Engineer: The target is a bacterial DUF6314 domain-containing protein: MFDLWQELQKINHYHYQSQPGANSVMGWAGAGSGDVTCELDDQQTLYFKEAGQFTLQQNGYTVDTQNEFIWQRLNEHQIKLLHSRFGRNNAVELFVLSYHAETQQWISDAAHVCADDLYSSTVQWQDNAVEFSWTITGPRKQENLHYRYTR

The starting design is an antibody Fv: VH: QVQLQESGPGLVKPSETLSLTCTVSGYFINSGYAWGWIRQPPGKGLEWIGSIDASGKTYYNPSLKTRVTISVDTSKNQFSLKLSSVTAADTAVYYCARVHEDSWITVQIYNRRFDIWGQGTMVTVSS VL: QSALTQPPSASGSPGQSVTISCTGTSSNIGLSNYVSWYQQHPGKAPKLMIYEASERPSGVPDRFSGSKSGNTASLTVSGLQAEDEADYYCSSDTINNNLVFGGGTKLTVL

Folding the sequences together gives this model.
């Protein structure tokens, strides 16, 4: 079994790709990369701080980026994903990822609803990396985001 | 209904610090929006000063960034502006505003708009 | 000087249409559909009229419309009315995490 909780604690780097669909009026097409700093709190909560740069596909411009996910272990087969947009003390719950043995993937149990947009994800182990894929769909969005987390 | 009200001195001496507070009513300041300051010199256009998001991260106009501090006091449901070393060029009407941003998951997208404004307060810099 | 260029004035007669332009660069207007328009009557705070290039907030009449092509955004006011006489400002985020306004356009209803 792919032990997502243990592998997340070993991550030091990310690569990120964003490919908005043809009808998306939001999001930027491009790629980014940077460092991941992991902080384990109470052994059930992992703060996953990302810092790096993002390069726009259309013109090559680069911007600095920061992001922070919060991974919370519920049990051996379920991990809750949160975001610290409003600070760590007001973390926003996104969804629970559950392990599916038939596909060897961690999959969001229910889509996160933000306004009219739906957010869902899958996580898998491939080529010594954690592959974390997002699907975002809504009236004005159709995006696929792809993280590759490495040691 | 959400309302924003600027308060602070209408007269500030050159070289001193301009200090303004915006009181938010009808909405909790730490509930997802960012909060910003915009100014308008008499007879001139609008100039963005800066904003602060719910996590406490600040964004400042590069032309002002060495002199600007924006902060939030959640216990008073207020946010504030301090602009140091003022001159006559800082004479303006100062507005506070609620800042709507794009999806928080897509922090690489910088889409800010000001959907609720205070009435504005005139600040004159003069000896 | 503003990073976004607007004509200083525009005019039209009641019932006509007027279009106000806002021209920037590929690092702001041309980057995305993230353009807003504000209406400001004398002595009043600005009011958001258009966001994301073409969307209207609740309560804004549908005779206000927005569009964007390349590095130029446009605000069109159709069926011009006396109360539309005001200053109009565009705004855009930039690639450098700055927000800029246009210089403003005074719309006169003749």
């Amino acid at each position: 079994m792919f032990d997502l909780w243990q592998e997340l604690q070993k991550i030091n780097h990310y690569h990120y790709q964003s490919q908005p669909g043809a009808n998306s009026v939001m999001g930027w097409a491009g790629a980014g990369s940077g460092d991941v700093t992991c902080e384990l709190d109470d052994q059930q909560t992992l703060y996953f701080k990302e810092a790096g740069q993002f390069t726009l596909q259309q013109n090559g411009y680069t911007v600095d980026t920061q992001n922070e996910f919060i991974w919370q272990r519920l049990n051996e087969h379920q991990i809750k994903l949160l975001h610290s947009r409003f600070g760590r003390n007001n973390a926003v719950e996104l969804f629970v990822l559950s392990y599916h043995a038939e596909t060897q993937q961690w999959i969001s149990d229910a889509a996160h609803v933000c306004a009219d947009d739906l957010y869902s994800s899958t996580v898998q182990w491939q080529d010594n990396a954690v592959e974390f894929s997002w699907t975002i769909t809504g009236p004005r969005k159709q995006e696929n985001l792809h993280y590759r987390y490495t040691r | 209904q959400v309302q924003l009200q600027e308060s602070g001195p209408g007269l500030v001496k050159p070289s001193e610090t301009l200090s303004l507070t915006c009181t938010v009513s009808g909405y909790f300041i730490n509930s997802g929006y960012a909060w910003g300051w915009i100014r308008q010199p008499p007879g001139k256009g609008l100039e963005w000063i800066g904003s602060i998001d719910a996590s406490g991260k600040t964004y400042y106009n590069p032309s002002l960034k060495t002199r600007v501090t924006i902060s939030v006091d959640t216990s008073k449901n207020q946010f504030s502006l301090k602009l140091s070393s003022v001159t006559a060029a800082d004479t303006a009407v100062y507005y506070c505003a609620r800042v709507h941003e794009d999806s928080w998951i897509t922090v690489q997208i910088y889409n800010r708009r000001f959907d609720i404004w205070g009435q504005g307060t005139m600040v004159t810099v003069s000896s | 000087q503003s990073a976004l260029t607007q004509p200083p004035s525009a005019s039209g007669s009641p019932g006509q249409s007027v279009t106000i332009s806002c021209t920037g660069t590929s690092s702001n207007i041309g980057l995305s559909n993230y353009v807003s328009w504000y209406q400001q009557h004398p002595g009043k705070a600005p009011k958001l009229m258009i966001y994301e290039a073409s969307e209207r907030p609740s309560g804004v009449p549908d005779r206000f419309s927005g569009s964007k092509s390349g590095n130029t955004a446009s605000l069109t006011v159709s069926g011009l009315q006396a109360e539309d006489e005001a200053d109009y400002y565009c705004s855009s985020d930039t690639i450098n995490n700055n927000l800029v306004f246009g210089g403003g356009t005074k719309l006169t209803v003749l």

How does it sit on the target?

Analyst: The prediction cannot place it reliably, so its residues have no dependable contacts. All structures and outcomes here are computed by a prediction model, with nothing measured in a lab. H: and L: mark the binder's heavy and light chains, and unprefixed residues are the target's. Numbering runs sequentially along each chain, following no antibody scheme.

Engineer: What about H:D102→L and H:T106→R in CDR-H3, with L:N33→V in CDR-L1?

Analyst: Predicted binding is weaker, and the binder remains unplaced. Two polar side chains turn hydrophobic and a small one becomes long and charged, but no contacts explain the loss. The start remains the working design.

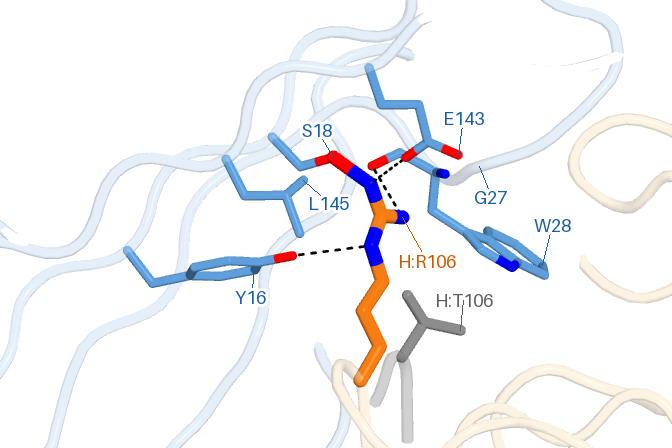
H:T106→R, with the old side chain gray, the new one orange and target residues, including Y16, W28 and E143, blue. Throughout, dashed lines are the polar contacts of just the one model drawn; the discussion ignores those that don't recur across predictions.

Engineer: And H:W104→Y with H:V107→I, both in CDR-H3?

Analyst: This candidate is predicted to be harmless, but brings no gain and is not kept. It does take a defined position. H:Y104 hydrogen-bonds to E143 and the G27 backbone and lies against W28 and K141, while H:I107 meets Y16, W28, F54 and T65. Both swaps are conservative, which may explain the even result.

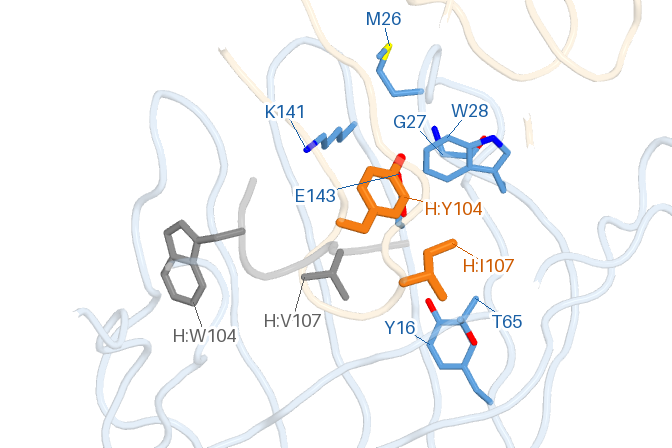
H:W104→Y and H:V107→I near Y16, W28 and E143, with the old binder laid onto the new pose.

Engineer: Further along that loop, what do H:Q108→H and H:Y110→F do?

Analyst: Predicted binding is about unchanged, so the start stays. H:H108 rests on T65 and H:F110 only grazes W28, perhaps too little contact to matter.

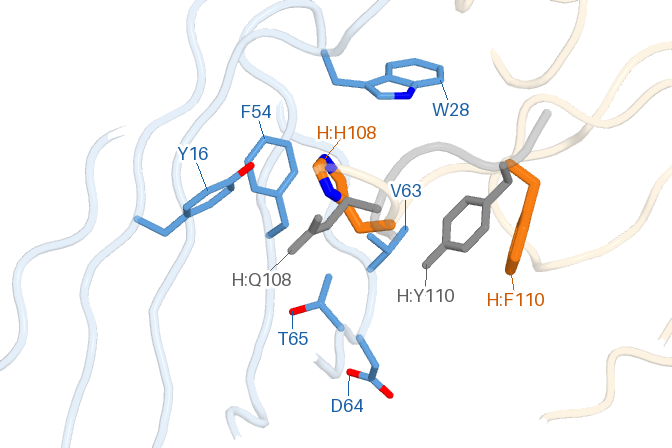
H:Q108→H and H:Y110→F with W28, F54 and T65.

Engineer: Suppose H:I109→W in CDR-H3 comes with L:I95→L in CDR-L3.

Analyst: The pair is predicted to be harmful and is dropped. One mutation adds bulk and the other moves a branch point, but without a credible pose the cause is unclear.

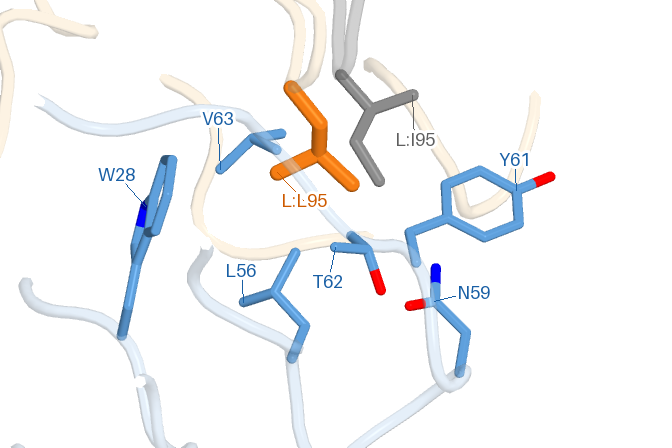
L:I95→L with L56, Y61 and V63.

Engineer: How about H:K57→Q in CDR-H2 and L:L31→K in CDR-L1?

Analyst: Taking a positive charge off one loop and putting one on another gives weaker predicted binding than the start. There is no settled interface to interpret.

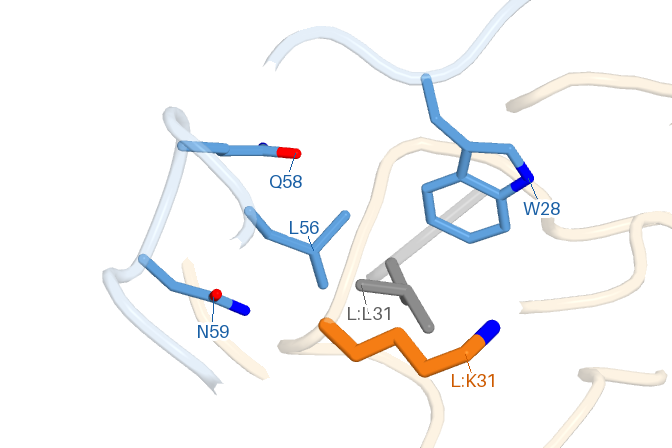
L:L31→K with W28, L56 and Q58.

Engineer: What happens with H:I109→F, H:N111→S and L:L31→R?

Analyst: They are predicted to be harmful, with the placement still uncertain. An aromatic at H:109 and a positive charge at L:31 both recur in weaker candidates, though neither appears alone.

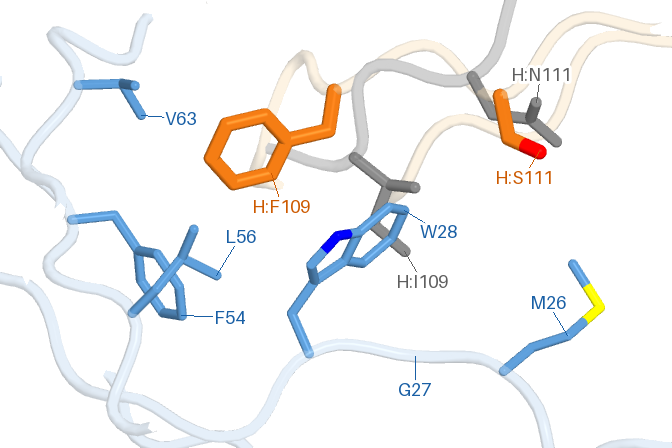
H:I109→F and H:N111→S with M26, W28 and F54.

Engineer: And H:S55→E in CDR-H2, together with H:I105→L and H:Y110→F?

Analyst: Against the start, predicted binding is weaker. This adds an acid, reshapes a hydrophobic side chain and removes a hydroxyl, and no trustworthy contacts show which matters.

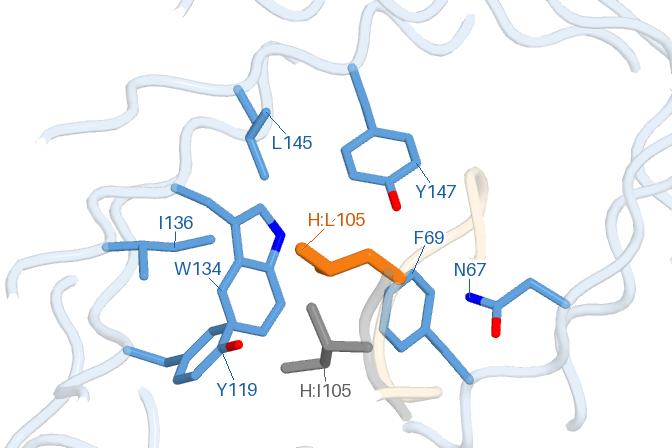
H:I105→L with N67, F69 and W134.

Engineer: What if H:W104→Y is combined with H:G32→M in CDR-H1 and L:L31→Y?

Analyst: That set is predicted to be harmful and has no clear pose, so the start stays. H:Y104 also occurs in a harmless pair, which suggests that its companions matter.

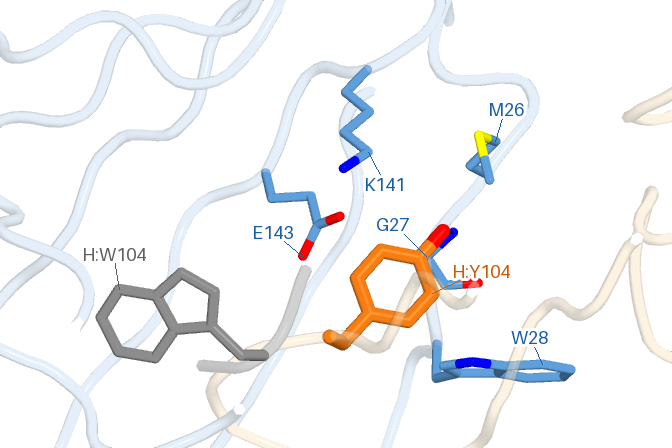
H:W104→Y near G27, W28 and E143, with the old binder laid onto the new pose.

Engineer: How do H:G32→R, L:G30→L and L:S32→T fare, in the first CDR of each chain?

Analyst: Predicted binding is stronger, and this becomes the working design. The binder now has a defined position, with H:R32 against F86, L:L30 against W28 and L56, and L:T32 just brushing G27. Replacing two glycines plausibly supplies side chains to cover hydrophobic surface and restrains the loops, but the credit belongs to the trio.

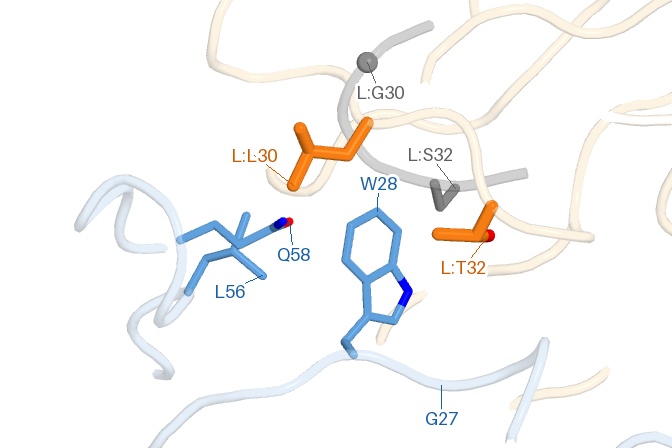
L:G30→L and L:S32→T with G27, W28 and L56.

Engineer: L:T32 has only that light touch on G27. What does L:T32→I do?

Analyst: It is predicted to be helpful and is carried forward. The isoleucine makes no lasting target contact, yet the pose shifts: H:W104 leaves H83, R85 and V92 for P20, G27 and E143. The effect seems indirect, perhaps through the shape of CDR-L1.

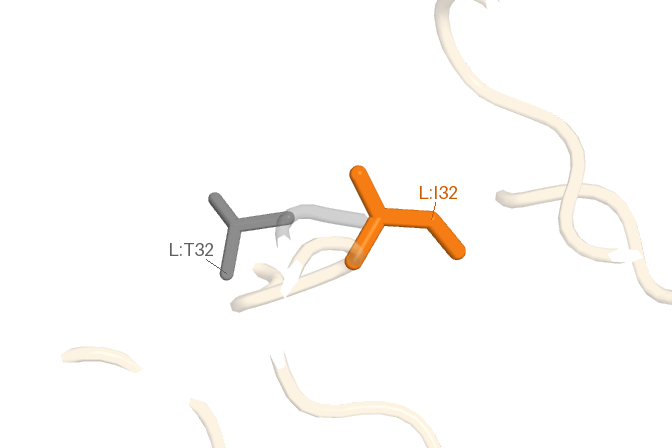
L:T32→I, with the old binder laid onto the new pose and no target residue close enough to draw.

Engineer: H:W104 now lies against S18, P20, G27, W28, E143 and L145. What about H:W104→P?

Analyst: Stronger predicted binding follows, so proline joins the working design. It covers a smaller patch, M26, G27 and W28, while neighbouring H:S103 gains a backbone hydrogen bond to R85. Proline restricts the backbone and may hold CDR-H3 in a shape worth more than tryptophan's broad contact.

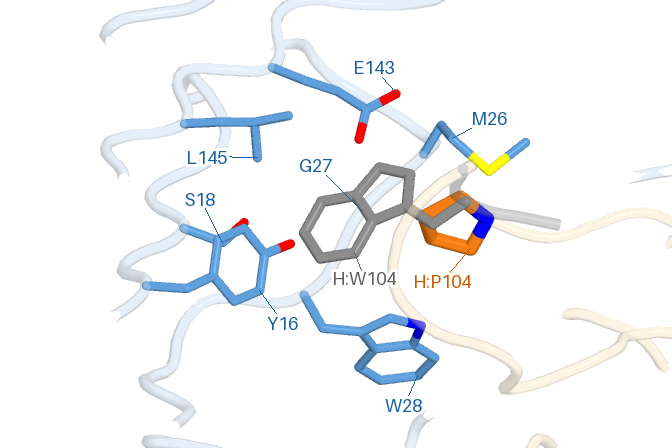
H:W104→P with M26, G27, W28 and E143.

Engineer: In CDR-L3, L:D93 has no persistent target contact, and L:I95 touches L56 and V63. What comes of L:D93→T with L:I95→D?

Analyst: Together they are predicted to be helpful, and both are kept. L:T93 makes no stable contact either, but L:D95 hydrogen-bonds to Y61 and sits against Y61 and V63. A carboxylate is a good partner for a tyrosine hydroxyl, which may favor the accompanying shift in pose.

Backbone hydrogen bonds appear from H:E101 to R85 and from H:I105 to N67. H:I105 also trades Y119 for L94, while H:P104 leaves G27 and H:V107 leaves Y16.

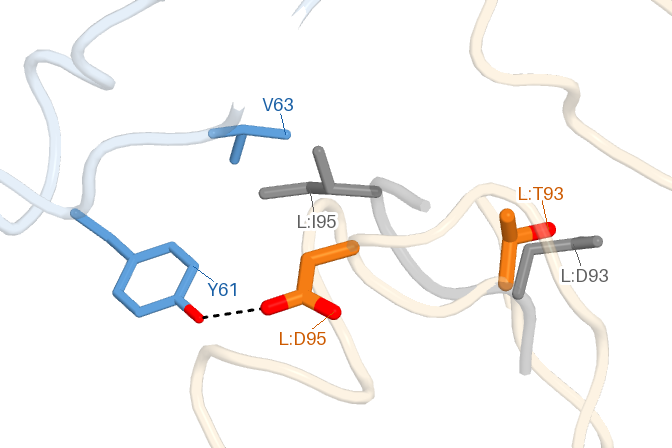
L:I95→D and L:D93→T with Y61 and V63, the old binder laid onto the new pose.

Engineer: What if L:D95→I replaces that partner of Y61 and V63, leaving L:T93 in place?

Analyst: Predicted binding is much weaker, so aspartate stays. Isoleucine touches L56, Y61 and V63, but its side chain cannot hydrogen-bond. CDR-H3 gains some packing yet loses backbone bonds to R85, N67 and H83. This isolates L:D95 as important, probably because its bond to Y61 helps align the wider interface.

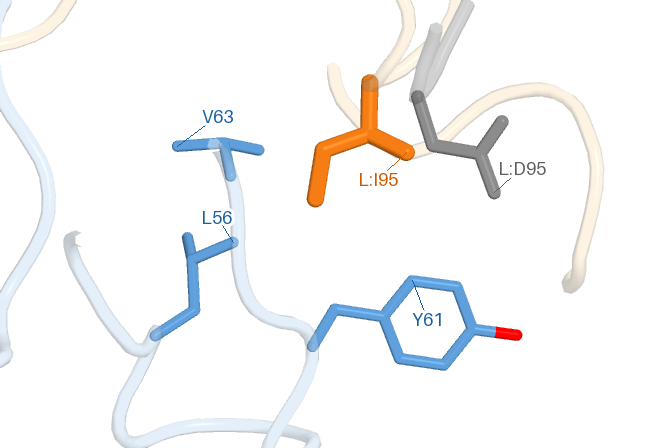
L:D95→I with L56, Y61 and V63, the old binder laid onto the new pose.

Engineer: H:Y110 leans on R85. How does H:Y110→Q turn out?

Analyst: It is predicted to be very harmful and is not kept. Glutamine holds no steady contact. R85 also loses its salt bridge with H:D102 and its backbone bond with H:E101, and H:S55 comes off F86. The aromatic ring may position R85 for those partners. That fits phenylalanine's presence in a harmless pair, although that candidate sits differently and another carrying it is weaker.

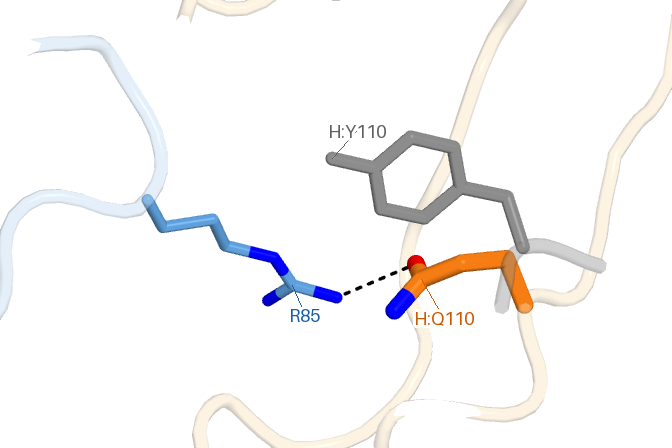
H:Y110→Q with R85.

Engineer: H:R32 touches F86, while H:P104 and H:I109 touch W28. What about H:R32→Y, H:P104→R and H:I109→L?

Analyst: Predicted binding is far weaker, and the working design stands. The candidate can no longer be placed reliably. Losing proline's restraint or disturbing the fit at W28 or F86 could be responsible, but these cannot be separated.

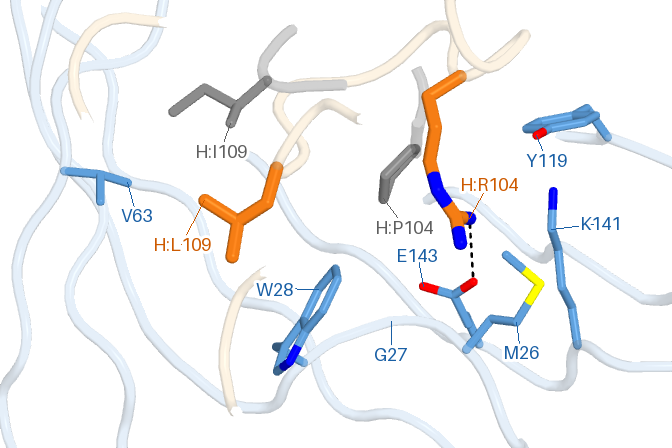
H:P104→R and H:I109→L with M26, W28 and K141.

Engineer: Which design is best overall?

Analyst: The one carrying H:G32→R, H:W104→P, L:G30→L, L:S32→I, L:D93→T and L:I95→D. Its interface is confidently modelled, and its predicted binding is far stronger than the start's.

Its sequence is: VH: QVQLQESGPGLVKPSETLSLTCTVSGYFINSRYAWGWIRQPPGKGLEWIGSIDASGKTYYNPSLKTRVTISVDTSKNQFSLKLSSVTAADTAVYYCARVHEDSPITVQIYNRRFDIWGQGTMVTVSS VL: QSALTQPPSASGSPGQSVTISCTGTSSNILLINYVSWYQQHPGKAPKLMIYEASERPSGVPDRFSGSKSGNTASLTVSGLQAEDEADYYCSSTTDNNNLVFGGGTKLTVL

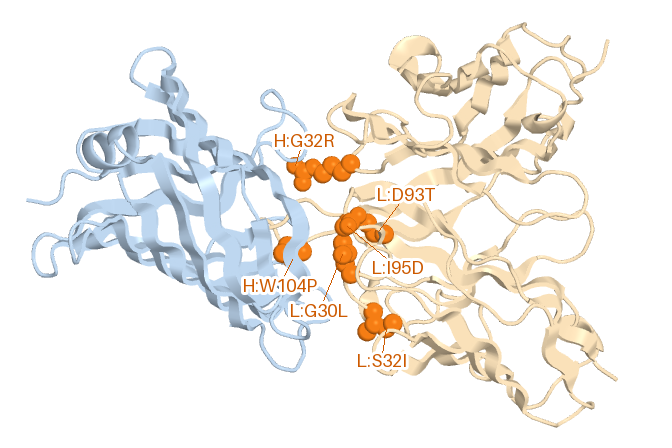
The whole final complex, with the target pale blue, the binder pale orange and side chains that differ from the start as orange spheres.

Engineer: So what does this target want from a binder?

Analyst: The predictions favor a CDR-H3 that makes backbone hydrogen bonds to the target's strands at Y16, N67 and H83, through H:I105 and H:T106, with hydrophobic H:I105 against L94 and W134. Target W28 is surrounded by H:P104, H:V107, H:I109, L:L31 and L:Y34. Acids meet the target's positive charges, H:D102 at R85 and K141, and L:E52 and L:E55 at R140. H:R32 covers F86 and L:L30 ends up on Y61, though neither is tested alone.

Single mutations give the firmest preferences: proline at H:104, an aromatic tyrosine at H:110 beside R85, a hydrogen-bonding aspartate at L:95 facing Y61 and, indirectly, isoleucine over threonine at L:32. The predictions argue against removing the ring at H:110 or settling for hydrophobic contact alone at L:95. More tentatively, since these changes come only in groups, they also disfavor replacing H:I109 or L:L31 beside W28.